Student: Which surface of the target does this binder cover?

Tutor: A largely hydrophobic patch formed by helices and the N-terminal loop of a GIY-YIG domain-containing protein from Halanaerobium saccharolyticum. All structures and binding changes here are computed, and none is confirmed by measurement.

Student: The target sequence is: MNTIKIGNKTFEEWQEQWIEIGEYKNIDFSKYNKNIGIYKIILDKKVVYIGRATEYDNGGFRKRLSDYTRKSESARSYNSGKKLKQNIKNADIEIIIVGNDLAAVEITKRLEHLMIAIHWPKWNRN

The starting binder, a nanobody, is: DVQLQASGGGSVQAGGSLRLSCVASQNIDGFYFMGWYRQVPGSQRERVALILGRKADVAGSVEGRFTISRDNAKNSIYLQMNNLKPEDSAVYYCRAIGEGDYWGQGTQVTVSS

Here is the predicted structure of the unmutated complex.
């Protein structure tokens, strides 16, 4: 068993931290302003995308997740961003809140990488 | 610098079996997980099986047919592939993630009907 920690938890302990926050169209994202961490987007009971919010001083999860429904902000859109905008309203969202500071950013990046490798979501570009 | 050496591929008739091996150049307890992915030319690489500590996770498309295991003394993981089907034909890659993210060179599996 791997007991190496990422921040204050092992990877297995982090896998237990997913919080169901509901269907995208019904979520009040203002509750997650300044919180950072990773999120997974679930359609038809499959994880289709995993992403991160790391801007704890610029809206955190609130900004990152609400961006999927903003007009024209997807000028930098990848294929996955476009697919998400078209489909996300009825998707179920889960998050892991890692923190709200710089130390949490590095943990978040590591967790995102590991969770993408595990779930292998079809809309992550790997 | 970690290296992963995959082997055990080959050609087999449908219904047959193969066992893939992946040997790491370091102790595998240093990884968060290891696993197998596969790729058919022109398609995205797909996840086949992972082993995270003592837990194994196998993709639904191969559940009941493929088994992943580890041998820490040999710094190795294995993929036992039974009841092989033509759609299992692919290059199989092992992967390990710890401090870095490492891929093996791949081993070809070809299943003829």
């Amino acid at each position: 068993m791997n007991t190496i920690k990422i921040g204050n938890k092992t990877f297995e302990e982090w896998q237990e931290q997913w919080i169901e926050i509901g269907e995208y169209k019904n979520i009040d994202f203002s509750k997650y302003n300044k919180n950072i961490g990773i999120y997974k987007i679930i359609l038809d009971k499959k994880v289709v995308y995993i992403g991160r919010a790391t801007e704890y001083d610029n809206g955190g999860f609130r900004k990152r997740l609400s961006d999927y429904t903003r007009k024209s902000e997807s000028a930098r859109s990848y294929n996955s961003g476009k697919k998400l905008k078209q489909n996300i309203k009825n998707a179920d969202i889960e998050i892991i809140i890692v923190g709200n500071d710089l130390a949490a950013v590095e943990i978040t990046k590591r967790l995102e990488h590991l969770m993408i490798a595990i779930h292998w979501p079809k809309w992550n570009r790997n | 610098d970690v290296q992963l050496q995959a082997s055990g591929g080959g050609s087999v008739q449908a219904g047959g079996s193969l066992r893939l091996s992946c040997v790491a150049s370091q102790n595998i307890d240093g990884f968060y997980f290891m696993g197998w992915y596969r790729q058919v030319p022109g398609s995205q690489r797909e996840r086949v099986a992972l082993i995270l500590g003592r837990k194994a996770d196998v993709a639904g498309s191969v559940e009941g047919r493929f088994t992943i295991s580890r041998d820490n003394a040999k710094n190795s993981i294995y993929l036992q592939m039974n009841n092989l089907k033509p759609e299992d034909s692919a290059v199989y890659y092992c992967r390990a993630i710890g401090e870095g993210d490492y891929w093996g060179q791949g081993t070809q599996v070809t299943v003829s009907s």

How are residues numbered?

Tutor: Sequentially along each chain, without an antibody scheme. Every residue we name from 29 to 103 is the binder's, and all others are the target's. Each design is built on, and compared with, the current lead, initially the starting nanobody.

Student: In CDR3, Gly98 and Glu99 make backbone hydrogen bonds to target Arg110. Do p.Gly98Arg and p.Glu99Asp weaken or strengthen the grip?

Tutor: They are predicted to weaken it. Neither new residue keeps a steady contact, and Leu50 leaves target Ile118. The loop may no longer present its backbone to Arg110.

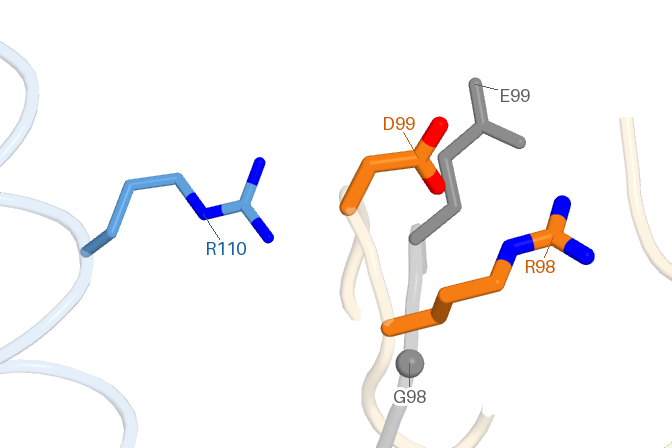
The p.Gly98Arg and p.Glu99Asp replacements near target Arg110, with old side chains gray, new ones orange and target residues blue. In every panel, a dashed line is a polar contact in that particular model; a bond that most other predictions lack is treated as absent in the text.

Student: Arg54 in CDR2 grazes target Met1, and Gly98 bonds to Arg110. What happens to affinity with p.Arg54Phe and p.Gly98Asp?

Tutor: Predicted affinity falls. Phe54 packs against Met1 and Glu99 gains a salt bridge with Arg110, but Asp98 loses the backbone bond and Ile97 leaves target Leu114. The CDR3 losses seem to outweigh the gains.

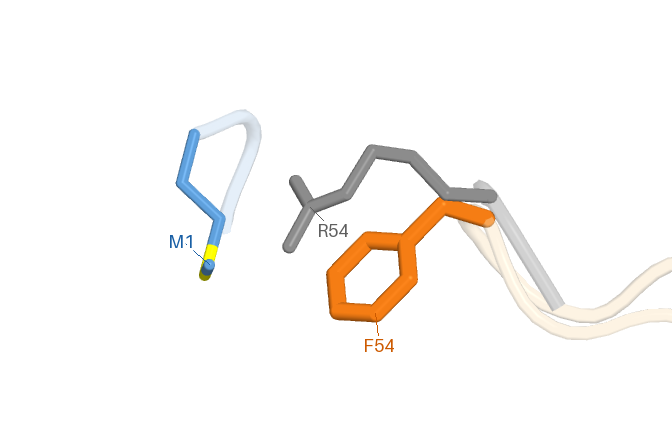
The p.Arg54Phe replacement beside target Met1.

Student: Phe31 in CDR1 bonds through its backbone to target Asn2, and Leu50 in CDR2 rests on Ile118. Do p.Phe31Leu and p.Leu50Phe bring a gain in affinity?

Tutor: No, they reduce computed affinity. Leu31 only brushes Ile4 and Phe50 only brushes Ile118. Leu52 gains Leu114, but Tyr32 and Ile97 each lose a hydrophobic contact. The ring at 50 may be too bulky.

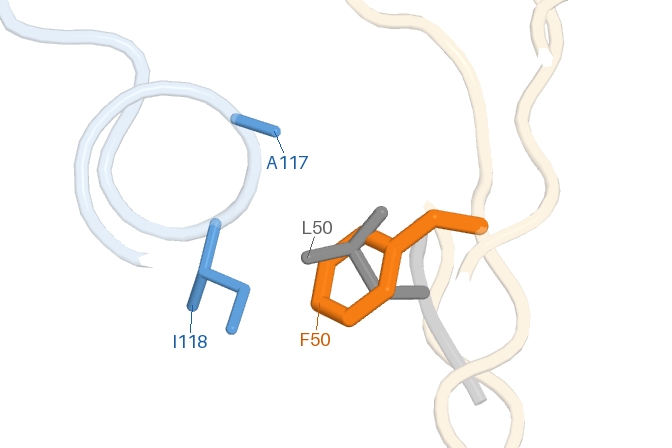
The p.Leu50Phe replacement near target Ala117 and Ile118.

Student: Leu50 sits on Ile118, while Arg95 in CDR3 skims target His113, Ala117 and Trp120. What happens to binding with p.Leu50Val and p.Arg95Met?

Tutor: It is predicted to go up, making this the current lead. Val50 still packs on Ile118, Met95 has no steady contact, and Phe33 loses Leu114. These contacts don't explain the gain, though removing a charge beside a hydrophobic patch might help.

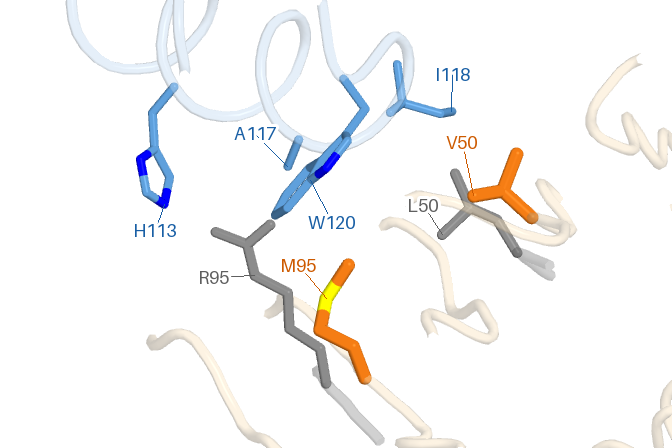
The p.Leu50Val and p.Arg95Met replacements with target His113, Ala117, Ile118 and Trp120.

Student: Asp29 and Phe31 both make backbone hydrogen bonds to target Asn2. Do p.Asp29Glu and p.Phe31Trp loosen or tighten the grip?

Tutor: They loosen it greatly in the prediction. Both bonds vanish, Trp31 merely grazes Ile4, and Tyr32 and Phe33 leave target Phe11. Larger side chains may shift CDR1 even when their chemistry is similar.

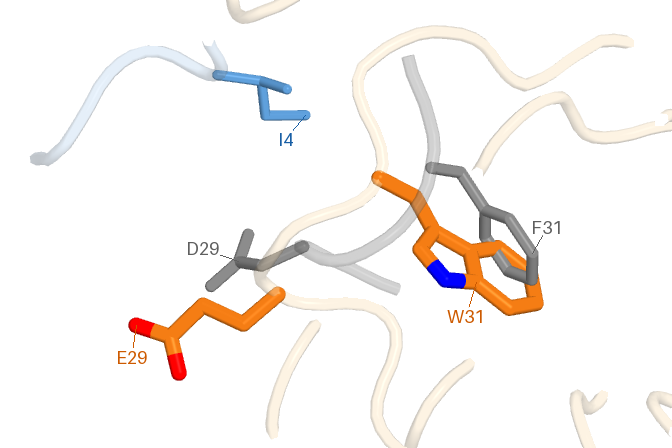
The p.Asp29Glu and p.Phe31Trp replacements near target Ile4.

Student: Gly30 lightly touches target Asn2 and Ile4, and Tyr32 packs against Ile6, Phe11 and Leu114. How does affinity respond to p.Gly30Phe and p.Tyr32Glu?

Tutor: Predicted affinity falls sharply. Phe30 finds no steady partner. Glu32 packs on Ile4 and Leu114 and forms a salt bridge with Arg110, but gives up Ile6 and Phe11, while Phe31 loses Asn2. A charge pair probably cannot replace the ring's hydrophobic coverage.

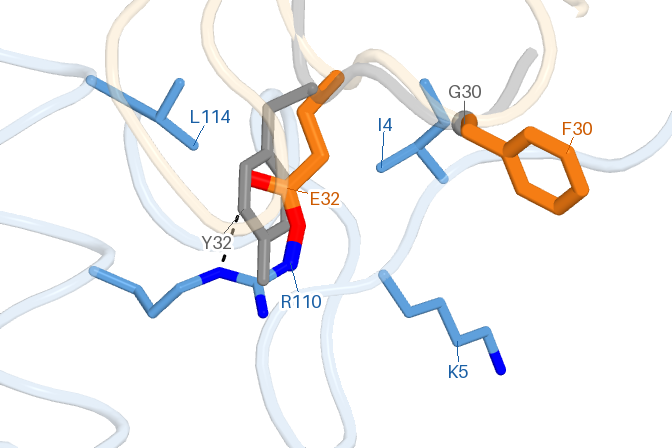
The p.Gly30Phe and p.Tyr32Glu replacements with target Ile4, Lys5, Arg110 and Leu114.

Student: Asp29 bonds to Asn2, and Asp101 in CDR3 packs against and hydrogen-bonds to target His113. Do p.Asp29Tyr and p.Asp101Asn improve affinity?

Tutor: No, modelled affinity is much lower. Asn101 keeps both His113 contacts, but Tyr29 only skims Met1 and Asn2, and both CDR1 bonds to Asn2 go. That suggests trouble in CDR1, although the lost charge at 101 could also matter.

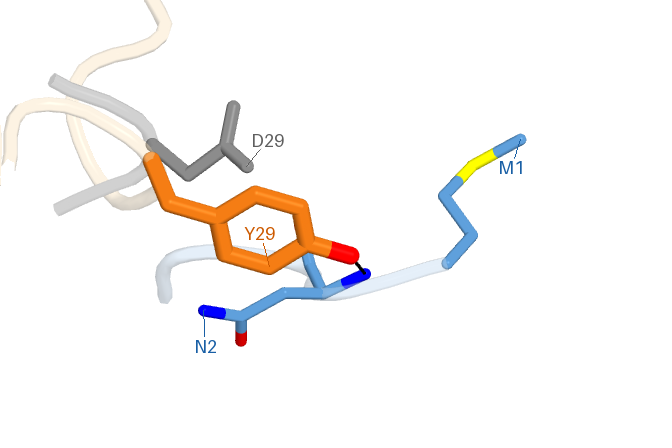
The p.Asp29Tyr replacement beside target Met1 and Asn2.

Student: Phe33 covers target Phe11, Ala117 and Ile118, and Leu52 lies against Phe11, Glu12 and Ile118. What becomes of binding with p.Phe33Ile and p.Leu52Lys?

Tutor: It is expected to go far down. The binder's placement is too uncertain to read contacts from. Removing a ring and adding a charge plausibly spoils the hydrophobic center.

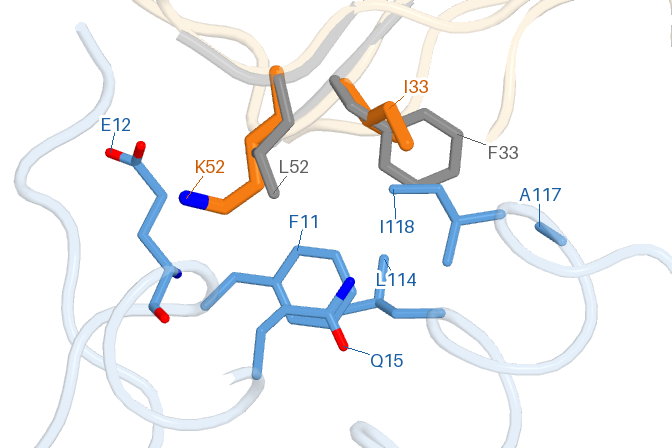
The p.Phe33Ile and p.Leu52Lys replacements with target Phe11, Glu12, Ala117 and Ile118.

Student: Ile97 rests on target Leu114, and Gly98 bonds to Arg110. Which way do p.Ile97Tyr and p.Gly98Gln move the grip?

Tutor: The predicted grip is much weaker. Tyr97 reaches both Leu114 and Ala117, yet Gln98 loses Arg110 and Asp101 loses its hydrogen bond to His113. The extra bulk may displace CDR3 from its polar partners.

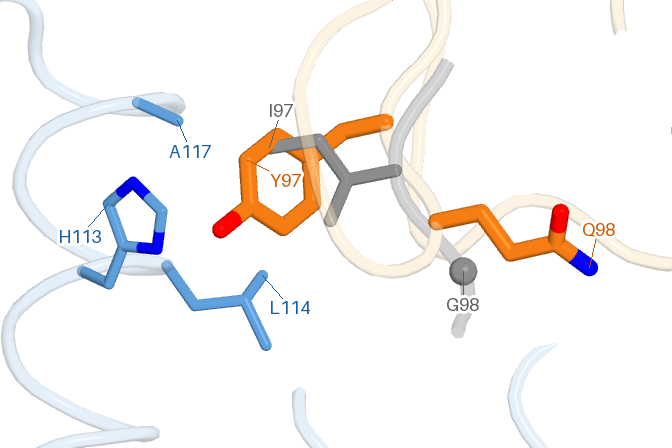
The p.Ile97Tyr and p.Gly98Gln replacements near target His113, Leu114 and Ala117.

Student: Tyr32 spans target Ile6, Phe11 and Leu114, and Ile97 also touches Leu114. What happens to affinity with p.Tyr32Arg and p.Ile97Leu?

Tutor: Computed affinity drops steeply, and no reliable binding arrangement emerges. Arginine among hydrophobic residues is the likelier cause, but the replacements are not separated.

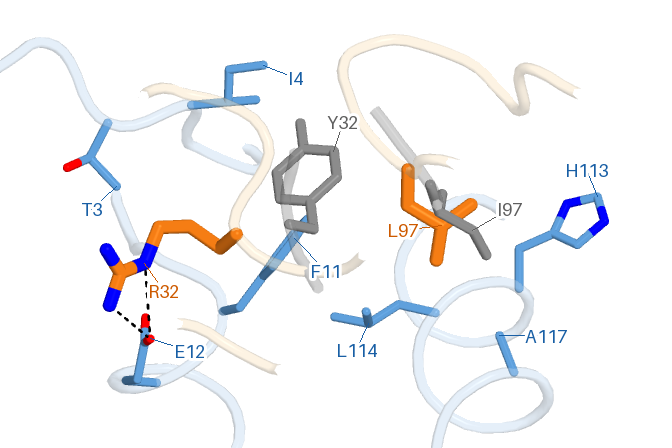
The p.Tyr32Arg and p.Ile97Leu replacements with target Ile4, Phe11, His113 and Leu114.

Student: Phe33 lies over target Phe11, Ala117 and Ile118, while Gly98 holds Arg110. Are p.Phe33Glu and p.Gly98Thr a gain for affinity?

Tutor: No, they greatly reduce predicted affinity, and the binder cannot be placed with confidence. Burying a carboxylate on this patch is probably costly, and threonine may restrict a backbone that glycine leaves flexible.

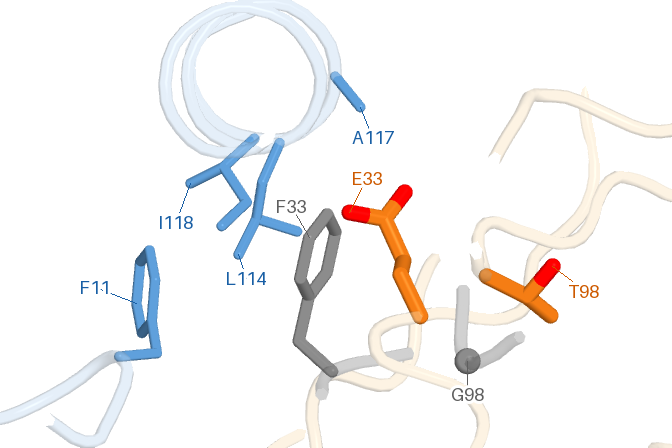
The p.Phe33Glu and p.Gly98Thr replacements with target Phe11, Leu114, Ala117 and Ile118.

Student: Asp29 bonds to Asn2, and Gly53 in CDR2 just reaches target Glu12. How does binding fare with p.Asp29Ala and p.Gly53Tyr?

Tutor: It is predicted to go down a long way. Ala29 has no steady contact, and Phe31 loses Asn2. Tyr53 packs on Phe11 while Tyr32 and Phe33 leave it, so the new ring may be displacing useful contacts.

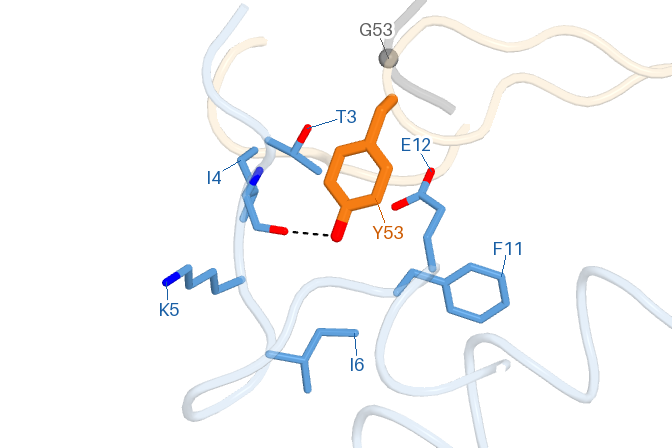
The p.Gly53Tyr replacement near target Ile4, Ile6, Phe11 and Glu12.

Student: Phe33 contacts target Phe11, Ala117 and Ile118, and Gly98 bonds to Arg110. Do p.Phe33Met and p.Gly98Leu weaken or strengthen the grip?

Tutor: They weaken the modelled grip considerably. Leu98 keeps the backbone bond, so that bond does not strictly require glycine. Met33 retains only Ala117, and Tyr32, Val50 and Leu52 each lose a contact. A flexible chain seems a poor substitute for the broad ring.

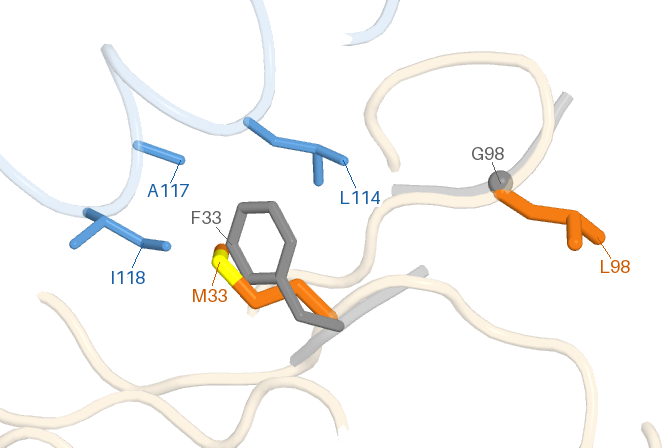
The p.Phe33Met and p.Gly98Leu replacements with target Leu114, Ala117 and Ile118.

Student: Gly30 brushes target Asn2 and Ile4, and Leu52 packs on Phe11, Glu12 and Ile118. What happens to affinity with p.Gly30Ala and p.Leu52Trp?

Tutor: Predicted affinity rises, and this becomes the current lead. Ala30 keeps the same light touch. Trp52 trades Phe11 for Gln15 while retaining Glu12 and Ile118, and Lys55 gains a salt bridge with target Glu16, though Gln44 stops packing on Arg125. The indole may extend coverage along the helix, but alanine could contribute too.

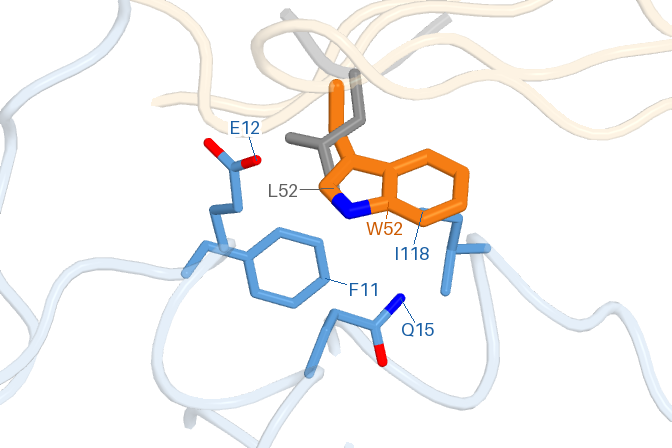
The p.Leu52Trp replacement with target Phe11, Glu12, Gln15 and Ile118.

Student: Asp29 now hydrogen-bonds to target Met1 and Asn2, and Tyr32 covers Ile4, Ile6, Phe11 and Leu114. Do p.Asp29Ser and p.Tyr32Arg raise affinity?

Tutor: No, computed affinity is far lower. Ser29 only grazes Ile4, and Lys55 loses its salt bridge. Of the ring's contacts, Arg32 keeps just Leu114, and it sits near target Arg110, where like charges probably repel.

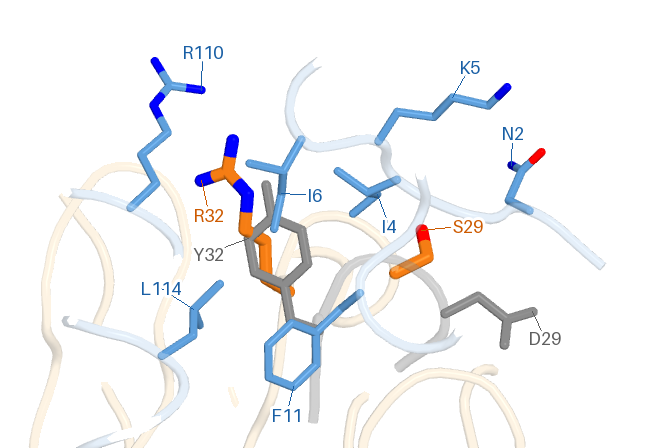
The p.Asp29Ser and p.Tyr32Arg replacements with target Asn2, Ile4, Phe11, Arg110 and Leu114.

Student: Phe31 bonds to target Asn2, and Arg54 now packs on Met1. What happens to binding with p.Phe31Tyr and p.Arg54Lys?

Tutor: It is expected to stay about the same, so the current lead stands. Tyr31 keeps the backbone bond, and Lys54 leaves Met1 to brush Glu12. Preserving the ring and the charge seems to be tolerated.

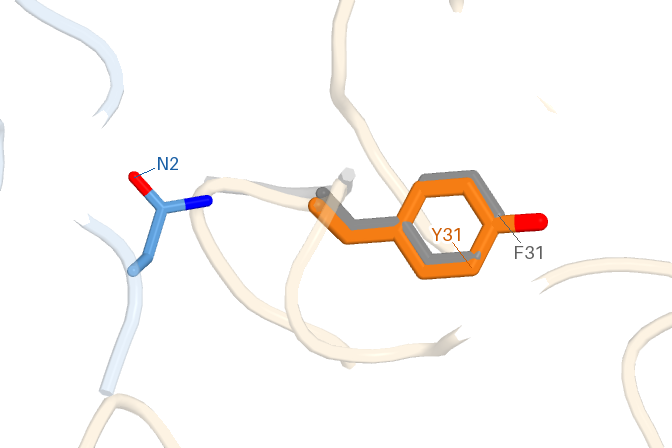
The p.Phe31Tyr replacement beside target Asn2.

Student: Which design is best overall?

Tutor: The one carrying p.Gly30Ala, p.Leu50Val, p.Leu52Trp and p.Arg95Met, with a confidently modelled interface and better predicted binding than the start: DVQLQASGGGSVQAGGSLRLSCVASQNIDAFYFMGWYRQVPGSQRERVAVIWGRKADVAGSVEGRFTISRDNAKNSIYLQMNNLKPEDSAVYYCMAIGEGDYWGQGTQVTVSS

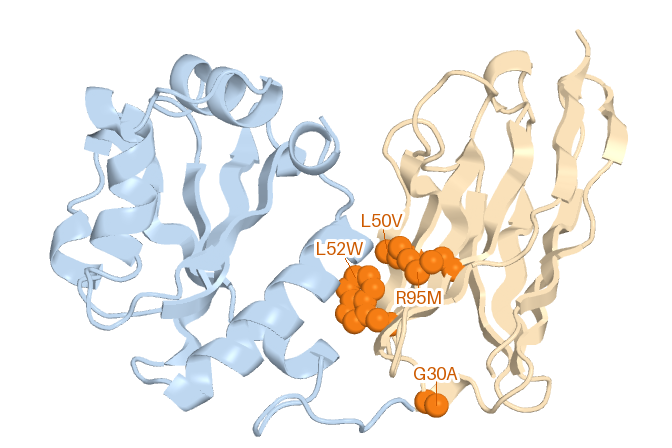
The whole final complex, with the target pale blue, the binder pale orange and side chains that differ from the start as orange spheres.

Student: What does this target want from a binder?

Tutor: The predictions favor aromatic rings at binder positions 32 and 33, over target Ile4, Ile6, Phe11, Leu114, Ala117 and Ile118. They favor a compact aliphatic residue at 50, tryptophan at 52, a small residue at 30 and methionine at 95, though paired replacements leave individual credit uncertain.

Around that center, they favor keeping Asp29 and phenylalanine or tyrosine at 31 for the target's N-terminus, and Ile97, Gly98 and Asp101 for Leu114, Arg110 and His113. Lys55 pairs with target Glu16, while framework residues Tyr37, Arg45, Arg47 and Trp103, never varied here, surround target Trp120.

They argue against charges at 32, 33 or 52, bulky rings at 30, 50, 53 or 97, and new contacts won at the expense of the backbone bonds to Asn2 and Arg110.